# Mutations in a minibinder against adenylate kinase

A leucine on a surface helix of adenylate kinase, the bacterial target, stood out as a hydrophobic spot in a site rich in arginines and acidic residues. A 63-residue minibinder with two helices was modeled against this site.

Target sequence: MRVLVLLGPPGAGKGTQAVLLAQRLDLVHIATGDLLREHQRQGTPLGLQARSYMEKGLLVPDNLVIQMLLERLRKPDCLQRGCVLDGFPRTLEQARALDEALGPNGVERVVLVQVSEGELVRRLGGRWICRTCQRPYHTVSSPPKVPGRCDVDGGELYQREDDRPEAVRQRLRVYQEQTAPLVAYYRRQGKLVEVNGEGEVEAVHRSILEAVQAPSPATDSR

Starting binder: MTERERYEAELKQLDGDLAKLAPQNEYFEAPPDENEEGRQRSERRLNRYARRFLEVAAALAAL

Predicted structure:
Amino acid sequence: MRVLVLLGPPGAGKGTQAVLLAQRLDLVHIATGDLLREHQRQGTPLGLQARSYMEKGLLVPDNLVIQMLLERLRKPDCLQRGCVLDGFPRTLEQARALDEALGPNGVERVVLVQVSEGELVRRLGGRWICRTCQRPYHTVSSPPKVPGRCDVDGGELYQREDDRPEAVRQRLRVYQEQTAPLVAYYRRQGKLVEVNGEGEVEAVHRSILEAVQAPSPATDSR
Amino acid sequence: MTERERYEAELKQLDGDLAKLAPQNEYFEAPPDENEEGRQRSERRLNRYARRFLEVAAALAAL
């Protein structure tokens, strides 16, 4: 089973690139947030447990996220086509559990989408979202026709509390602290490729496609 | 406009549309004011734009 992982800080465009990559290579796109919401919507035991944590503002424990992901990976579509993982793994425990489930070869490739702090602050700090349809706007690159109003439905535009510059910097620091051991883990395996996530979506997509199609460094050719 | 020019213009528009949608896909990290119906519409929009983007890119490569 082909398993590709995308890593990147909030605002890097990781989710969009995961969708593009999955469609380009005919892989199943697995986003951890979608798994959580689907389990909650279906009322599964795992979903109900996860909801309890989320309602209290707590992080969902690794063991619940791992169980949801491993169950998803055993479905026929993933077994037949392979997948792109978005939002998993986020911890060493999750990465080790994934490797154990995949067997001795583990993940095929991990792509780290790199975007500077200044660019992330610009991308998220200028973002406004329609409360009704969730259509995004940006104060510089794609402003609404009427200030404060959605072009499609006239709905109120709002800014997320965690998109403000100081919150974005904090989210980035937390991401970097959590991701550093994970990056080192995959780099030691020769599976990590870093790509520049700044610039046009098309250019970033091509860089990611090249990164997953390139041969891995030969570390265990014996 | 030539066929190439039409595809190039569409690809540029789709690139911008996808860039605007990119931050929406990080909702796993507990977005504070989430509207589930709106999120589902945004996700369907992302998938539709991504599909058209790849189609246009492939058409350009074939010219």
């Amino acid at each position: 089973m082909r398993v590709l992982v995308l890593l990147g800080p909030p605002g890097a465009g990781k989710g969009t690139q995961a969708v593009l990559l999955a469609q380009r290579l005919d892989l199943v796109h697995i986003a951890t947030g979608d798994l959580l919401r689907e389990h909650q919507r279906q009322g599964t035991p795992l979903g109900l447990q996860a909801r309890s944590y989320m309602e209290k503002g707590l992080l969902v424990p690794d063991n619940l996220v791992i169980q949801m992901l491993l169950e998803r990976l055993r479905k026929p579509d993933c077994l037949q086509r392979g997948c792109v993982l978005d939002g998993f793994p986020r911890t060493l425990e999750q990465a080790r559990a994934l490797d154990e489930a995949l067997g001795p070869n583990g993940v095929e490739r991990v792509v780290l989408v790199q975007v500077s702090e200044g660019e992330l602050v610009r991308r998220l700090g200028g973002r406004w979202i329609c409360r009704t349809c969730q259509r995004p706007y940006h104060t510089v690159s794609s402003p609404p026709k009427v200030p404060g109003r959605c072009d499609v439905d006239g709905g109120e535009l709002y800014q997320r509390e965690d998109d403000r510059p100081e919150a974005v910097r904090q989210r980035l620091r937390v991401y970097q602290e959590q991701t550093a051991p994970l990056v080192a883990y995959y780099r030691r395996q020769g599976k990590l490729v870093e790509v520049n996530g700044e610039g046009e979506v098309e250019a970033v997509h091509r860089s990611i496609l090249e990164a997953v199609q390139a041969p891995s460094p030969a570390t265990d050719s014996r | 406009m030539t066929e190439r020019e039409r595809y190039e213009a569409e690809l540029k528009q789709l690139d911008g549309d996808l860039a605007k949608l990119a931050p929406q896909n990080e909702y796993f990290e507990a977005p504070p004011d989430e509207n589930e119906e709106g999120r589902q519409r945004s996700e369907r929009r992302l998938n539709r734009y991504a599909r058209r983007f790849l189609e246009v890119a492939a058409a350009l490569a074939a010219l």

All structures and outcomes were computed rather than measured, so every effect on binding is a prediction. Each mutant was compared with the parent sequence, meaning the best design up to that point.

## D15N

The D15N mutant scored level with the parent sequence and was not retained. In the binder's first helix, Asp15 hydrogen-bonded to the backbone of target Val201 and Glu202 but lay near the like-charged Glu200. Asparagine kept the bonds and removed the charge, while losing packing against Glu200 and Val201. These effects may have offset each other.

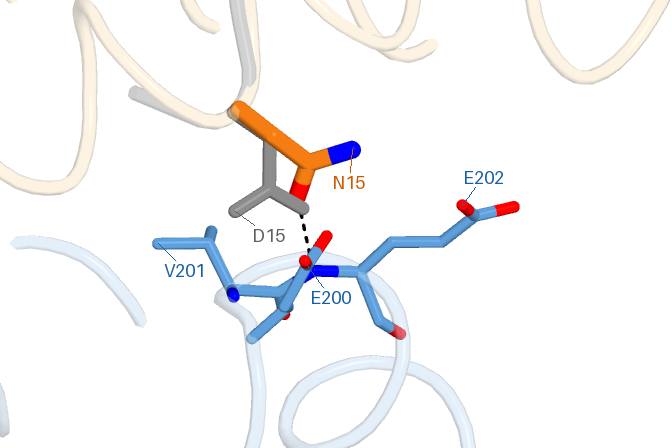
D15N beside target Glu200, Val201 and Glu202, with the old side chain in gray, the new one in orange and target residues in blue. These views use one predicted model apiece and draw its polar contacts as dashes; some don't hold up in repeat predictions, and the text doesn't count them.

## P23L

P23L was predicted to be severely damaging and was discarded. Binder Pro23, in the first helix, had rested against target Leu124 and Arg127, with a backbone hydrogen bond to the latter. The mutant could not be placed reliably on the target, so no new contacts were available to explain the drop.

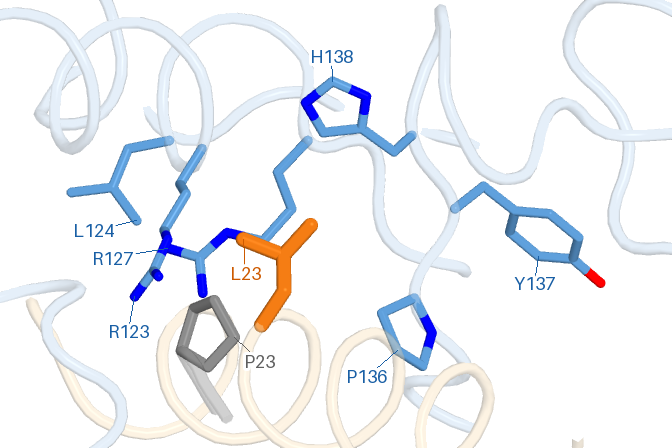
P23L laid onto the parent's pose, near target Arg123, Leu124, Arg127 and His138.

## Q24D and A57M

Together, Q24D and A57M scored above the parent sequence, and both were carried forward. In the first helix, Gln24 had hydrogen-bonded to the backbone of target Gln134, whereas aspartate only grazed target Arg127 and Arg160. In the second helix, Ala57 had made no consistent contact, but methionine reached target Glu202, His205 and Arg206. Added packing from this long, flexible side chain was a plausible source of the gain, although neither mutation was tested alone.

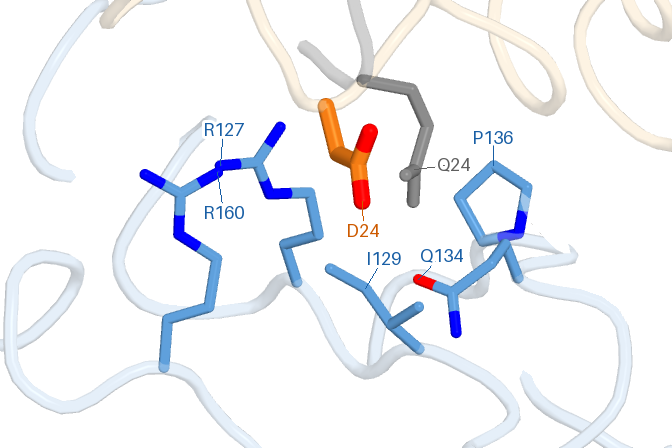
Q24D among target Arg127, Ile129, Gln134, Pro136 and Arg160.

## L21R and R51K

The pair L21R and R51K was predicted to be tolerated without benefit, leaving the parent sequence unchanged. Leu21 of the first helix had packed against target Pro136, while arginine made only glancing contact with that proline and with target Thr16. In the second helix, Lys51 preserved the hydrogen bond that Arg51 had made to target Gln23, which came from the binder's backbone.

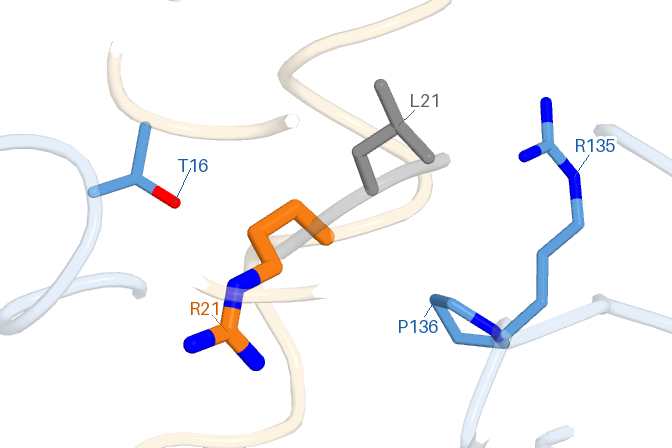
L21R near target Thr16, Arg135 and Pro136.

## K20V and N47T

Combining K20V with N47T was expected neither to help nor to hurt, and neither was kept. In the first helix, valine at position 20 traded lysine's contact with target Ser142 for one with Pro136. In the second, threonine at position 47 lost asparagine's side-chain hydrogen bond to target Gln23 but retained the backbone bond. Binder Glu43 also gained a salt bridge to target Arg37.

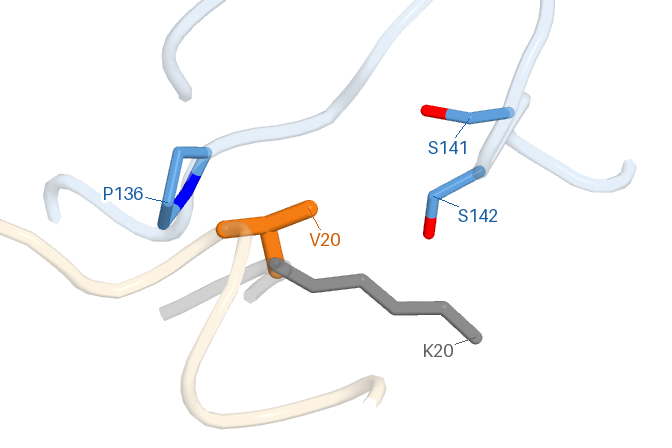
K20V beside target Pro136, Ser141 and Ser142.

## D15A and L18F

The mutant carrying D15A and L18F, both in the first helix, scored far below the parent sequence and was dropped. Ala15 still touched target Val201 but could not make aspartate's hydrogen bonds to the backbone of Val201 and Glu202. Phe18 added target Leu20 to leucine's contacts with Thr16 and Val201, and the binder shifted. The missing bonds, the bulkier ring or both could have been responsible.

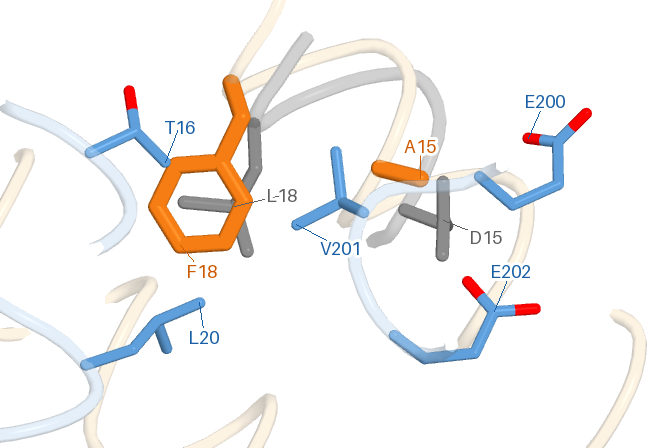
D15A and L18F with target Thr16, Leu20, Glu200, Val201 and Glu202.

## P31H

P31H was predicted to be advantageous and entered the parent sequence. Pro31, in the loop between the binder's helices, had no stable target contact. Histidine packed against target Arg160 and hydrogen-bonded to it, which proline's side chain could not do. The binder also moved, bringing its Tyr27 onto target Arg127 and its Pro23 onto target His138. The gain probably reflected the new loop contact, the adjusted pose or a mixture of the two.

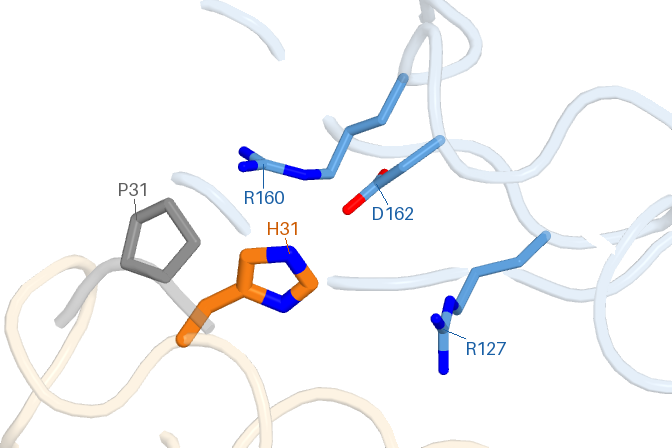
P31H near target Arg127, Arg160 and Asp162, with the old binder laid onto the new pose.

## R51N

R51N scored about the same as the parent sequence and was not adopted. Like arginine and lysine before it, asparagine at this second-helix position bonded to target Gln23 through its backbone, which likely explained why the side chain mattered little.

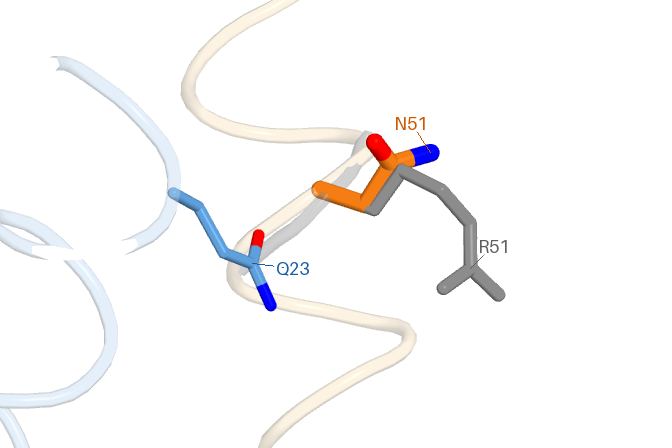
R51N next to target Gln23.

## F53I

F53I was expected to hurt binding greatly, so phenylalanine stayed. From the second helix, Phe53 had spanned target Leu20 and Glu202, whereas isoleucine reached only Leu20. The smaller, branched side chain apparently could not replace the broad ring, which can cover both a leucine and the nonpolar stem of a glutamate.

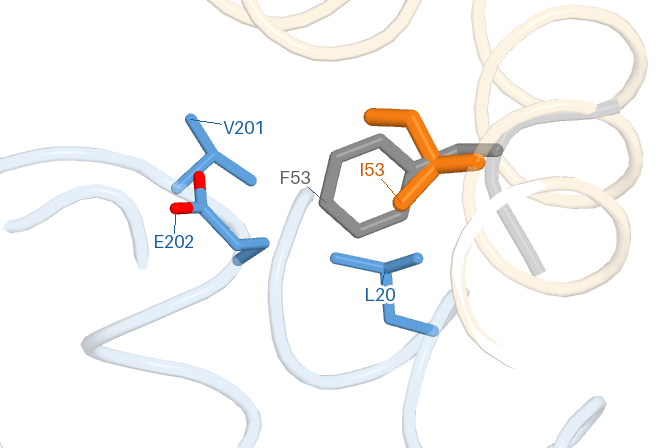
F53I with target Leu20, Val201 and Glu202.

## A50I

With A50I, the design scored far below the parent sequence, and the mutation was set aside. Ala50 of the second helix sat against target Leu20, and isoleucine touched Val19 and Gln23 as well. However, binder Leu46 lost its packing with target Val19, and binder Asn47 lost its backbone hydrogen bond to target Gln23. The extra bulk seemed to disturb a close fit, gaining contacts at the expense of neighboring residues.

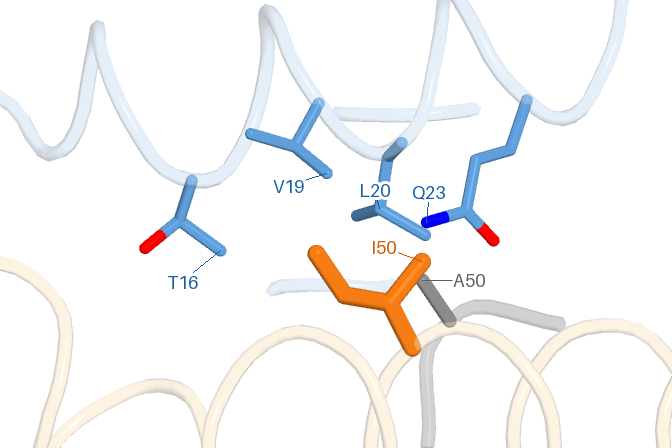
A50I facing target Thr16, Val19, Leu20 and Gln23.

## K20R

K20R was predicted to be neutral and was not carried forward. Arginine preserved both the positive charge at this first-helix position and lysine's contact with target Ser141. A new contact between binder Pro32 and target Arg37 brought no evident benefit.

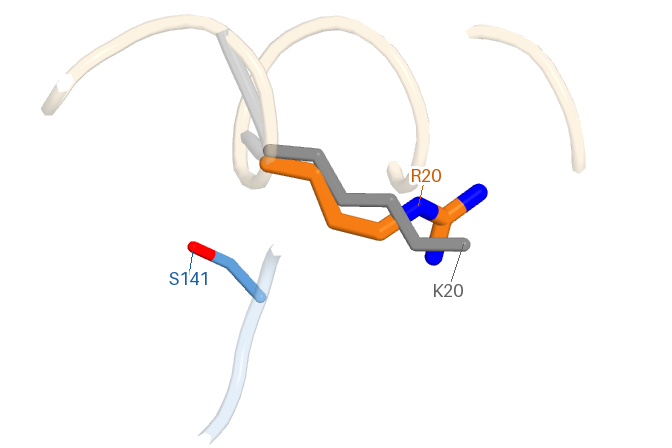
K20R beside target Ser141.

## E29Y

The E29Y mutation was predicted to be highly damaging and was rejected. Glu29, in the first helix, had formed a salt bridge with target Arg37 despite lying near the acidic Asp34. Tyrosine instead packed against target Thr32, Leu36 and Arg90. The pose shifted, and distant contacts changed too, with binder Leu11 leaving target Glu202 and binder Asp15 leaving target Glu200. The new packing apparently did not compensate for the lost charge pair and the displacement.

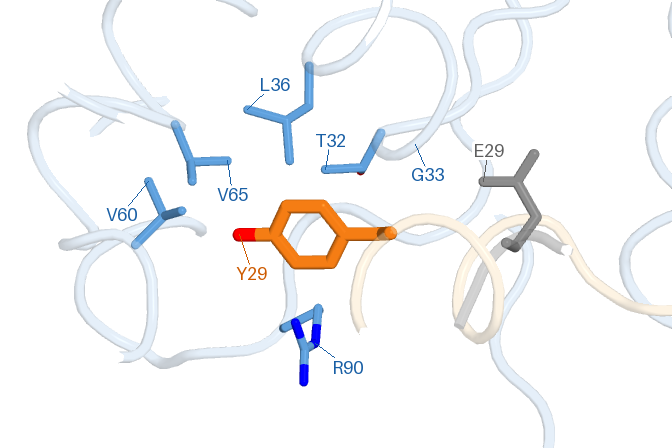
E29Y near target Thr32, Gly33, Leu36 and Arg90, with the old binder laid onto the new pose.

## L18F and N47S

Pairing L18F with N47S gave a mutant that scored far below the parent sequence and was not kept. Binder Phe18 retained leucine's contacts with target Thr16 and Val201 but lost Leu20, while Ser47 kept only the backbone hydrogen bond to target Gln23. The salt bridge from binder Glu29 to target Arg37 also disappeared. Phenylalanine was the likelier cause, since both mutants containing it fared badly and the one containing Thr47 had tolerated loss of the same side-chain bond. L18F was not tested alone, however.

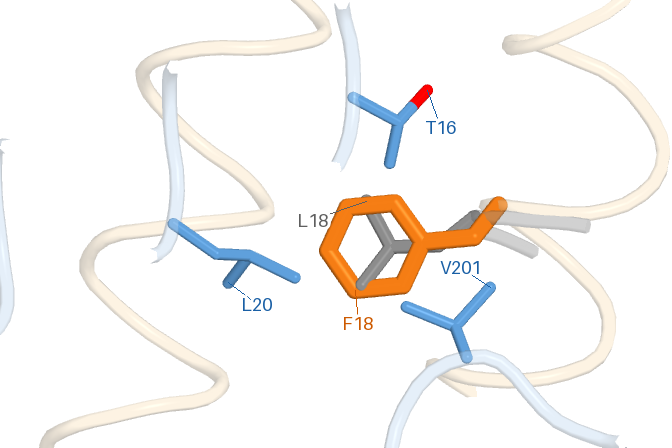
L18F with target Thr16, Leu20 and Val201.

## L18I and Y27W

L18I and Y27W, both in the first helix, were jointly expected to hurt, and the parent sequence stood. Ile18 held on to target Val201 but lost leucine's contacts with Thr16 and Leu20. Trp27 lay against target Arg127 and Ile129, as tyrosine had, but no longer against Pro136. Both mutations kept the chemical class while changing the shape, and either loss of packing could have contributed.

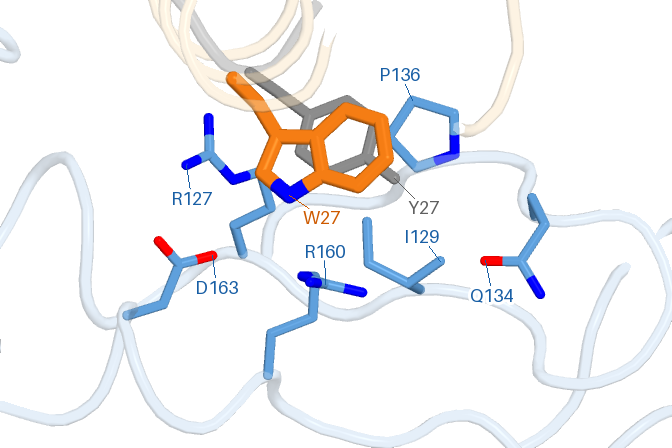
Y27W among target Arg127, Ile129, Gln134, Pro136 and Arg160.

## P23L

On the current parent sequence, P23L was predicted to be advantageous and was retained. Leucine kept proline's backbone hydrogen bond to target Arg127 and its contact with His138, and it also reached Arg123. Nearby, binder Glu26 exchanged contacts with target Gly11 and Gly13 for packing against Pro10 and a salt bridge with Arg171.

The same mutation had scored far below the starting design. Since then, Q24D, A57M and P31H had been added and the pose had shifted, which may have given leucine room to pack.

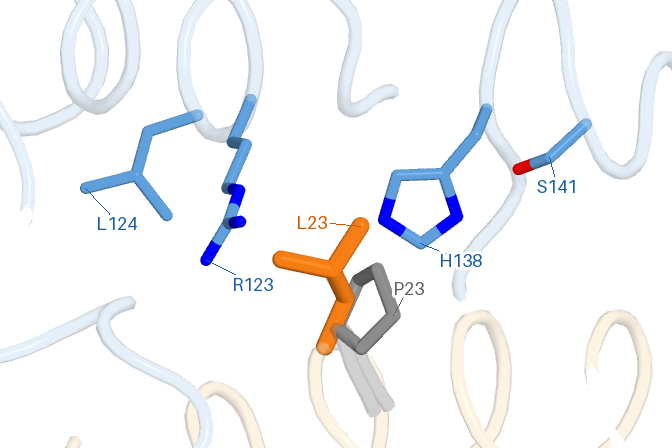
P23L with target Arg123, Leu124, His138 and Ser141.

## A50S

The A50S mutant scored on a par with the parent sequence, so alanine remained. Serine made the same contact with target Leu20. Taken with A50I, this suggested that small size mattered more than hydrophobicity at binder position 50.

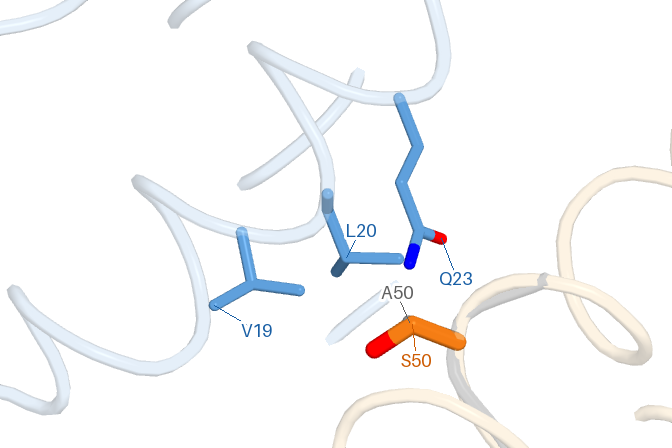
A50S facing target Val19, Leu20 and Gln23.

## L11D and L23Q

L11D with L23Q was predicted to be damaging, and both first-helix mutations were discarded. Leu11 had only brushed target Glu202, and aspartate placed a like charge beside it. At binder position 23, glutamine still touched target His138 and gained a hydrogen bond to Ser141, but lost the Arg123 contact and the backbone bond to Arg127. Binder Glu26 also lost its salt bridge to target Arg171. Charge repulsion and these losses were both plausible causes and could not be separated.

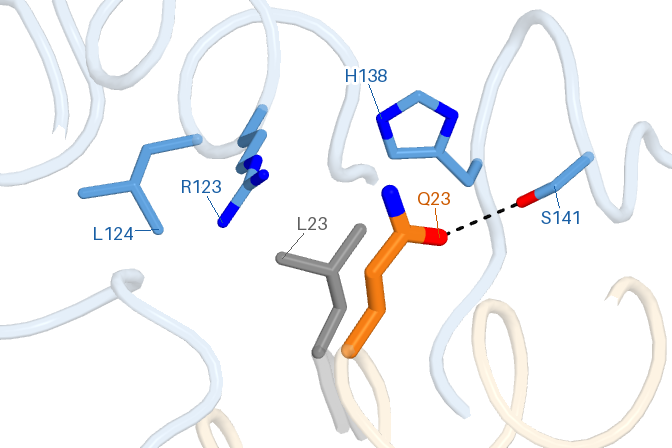
L23Q with target Arg123, Leu124, His138 and Ser141.

## The final design

The best design overall carried P23L, Q24D, P31H and A57M. It scored far above the starting binder, and its interface was modeled with confidence.

Final sequence: MTERERYEAELKQLDGDLAKLALDNEYFEAHPDENEEGRQRSERRLNRYARRFLEVMAALAAL

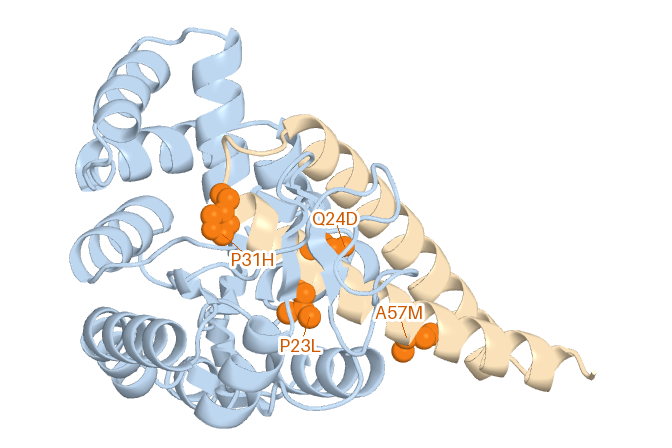
The whole final complex, with the target in pale blue, the binder in pale orange and the side chains changed by P23L, Q24D, P31H and A57M as orange spheres.

## What the target wanted from a binder

Around target Leu20, Val201 and Glu202, the predictions favored closely fitted packing: leucine at binder position 18, a small residue at 50 and phenylalanine at 53. Binder Met57, introduced together with Asp24, extended this patch to target His205 and Arg206. Position 15 suited aspartate or asparagine, either of which could hydrogen-bond to the target's backbone.

Toward the target's arginines, the favored binder placed His31 against Arg160, Tyr27 against Arg127 and Glu29 in a salt bridge with Arg37. Its Glu26 paired with target Arg127 and Arg171, though that position was never mutated. Leucine was preferred at position 23 only once the other retained mutations were present. Binder positions 20, 21, 47 and 51 each accepted at least one substitution with little effect.

The predictions disfavored isoleucine at binder positions 50 and 53 and tyrosine in place of Glu29. On the weaker evidence of paired mutations, they also argued against removing the hydrogen bonds at 15, reshaping Leu18 or Tyr27, placing glutamine at 23, or adding an acid at 11 beside target Glu202. Larger side chains tended to be favored where they reached additional target surface while preserving the position's existing interactions.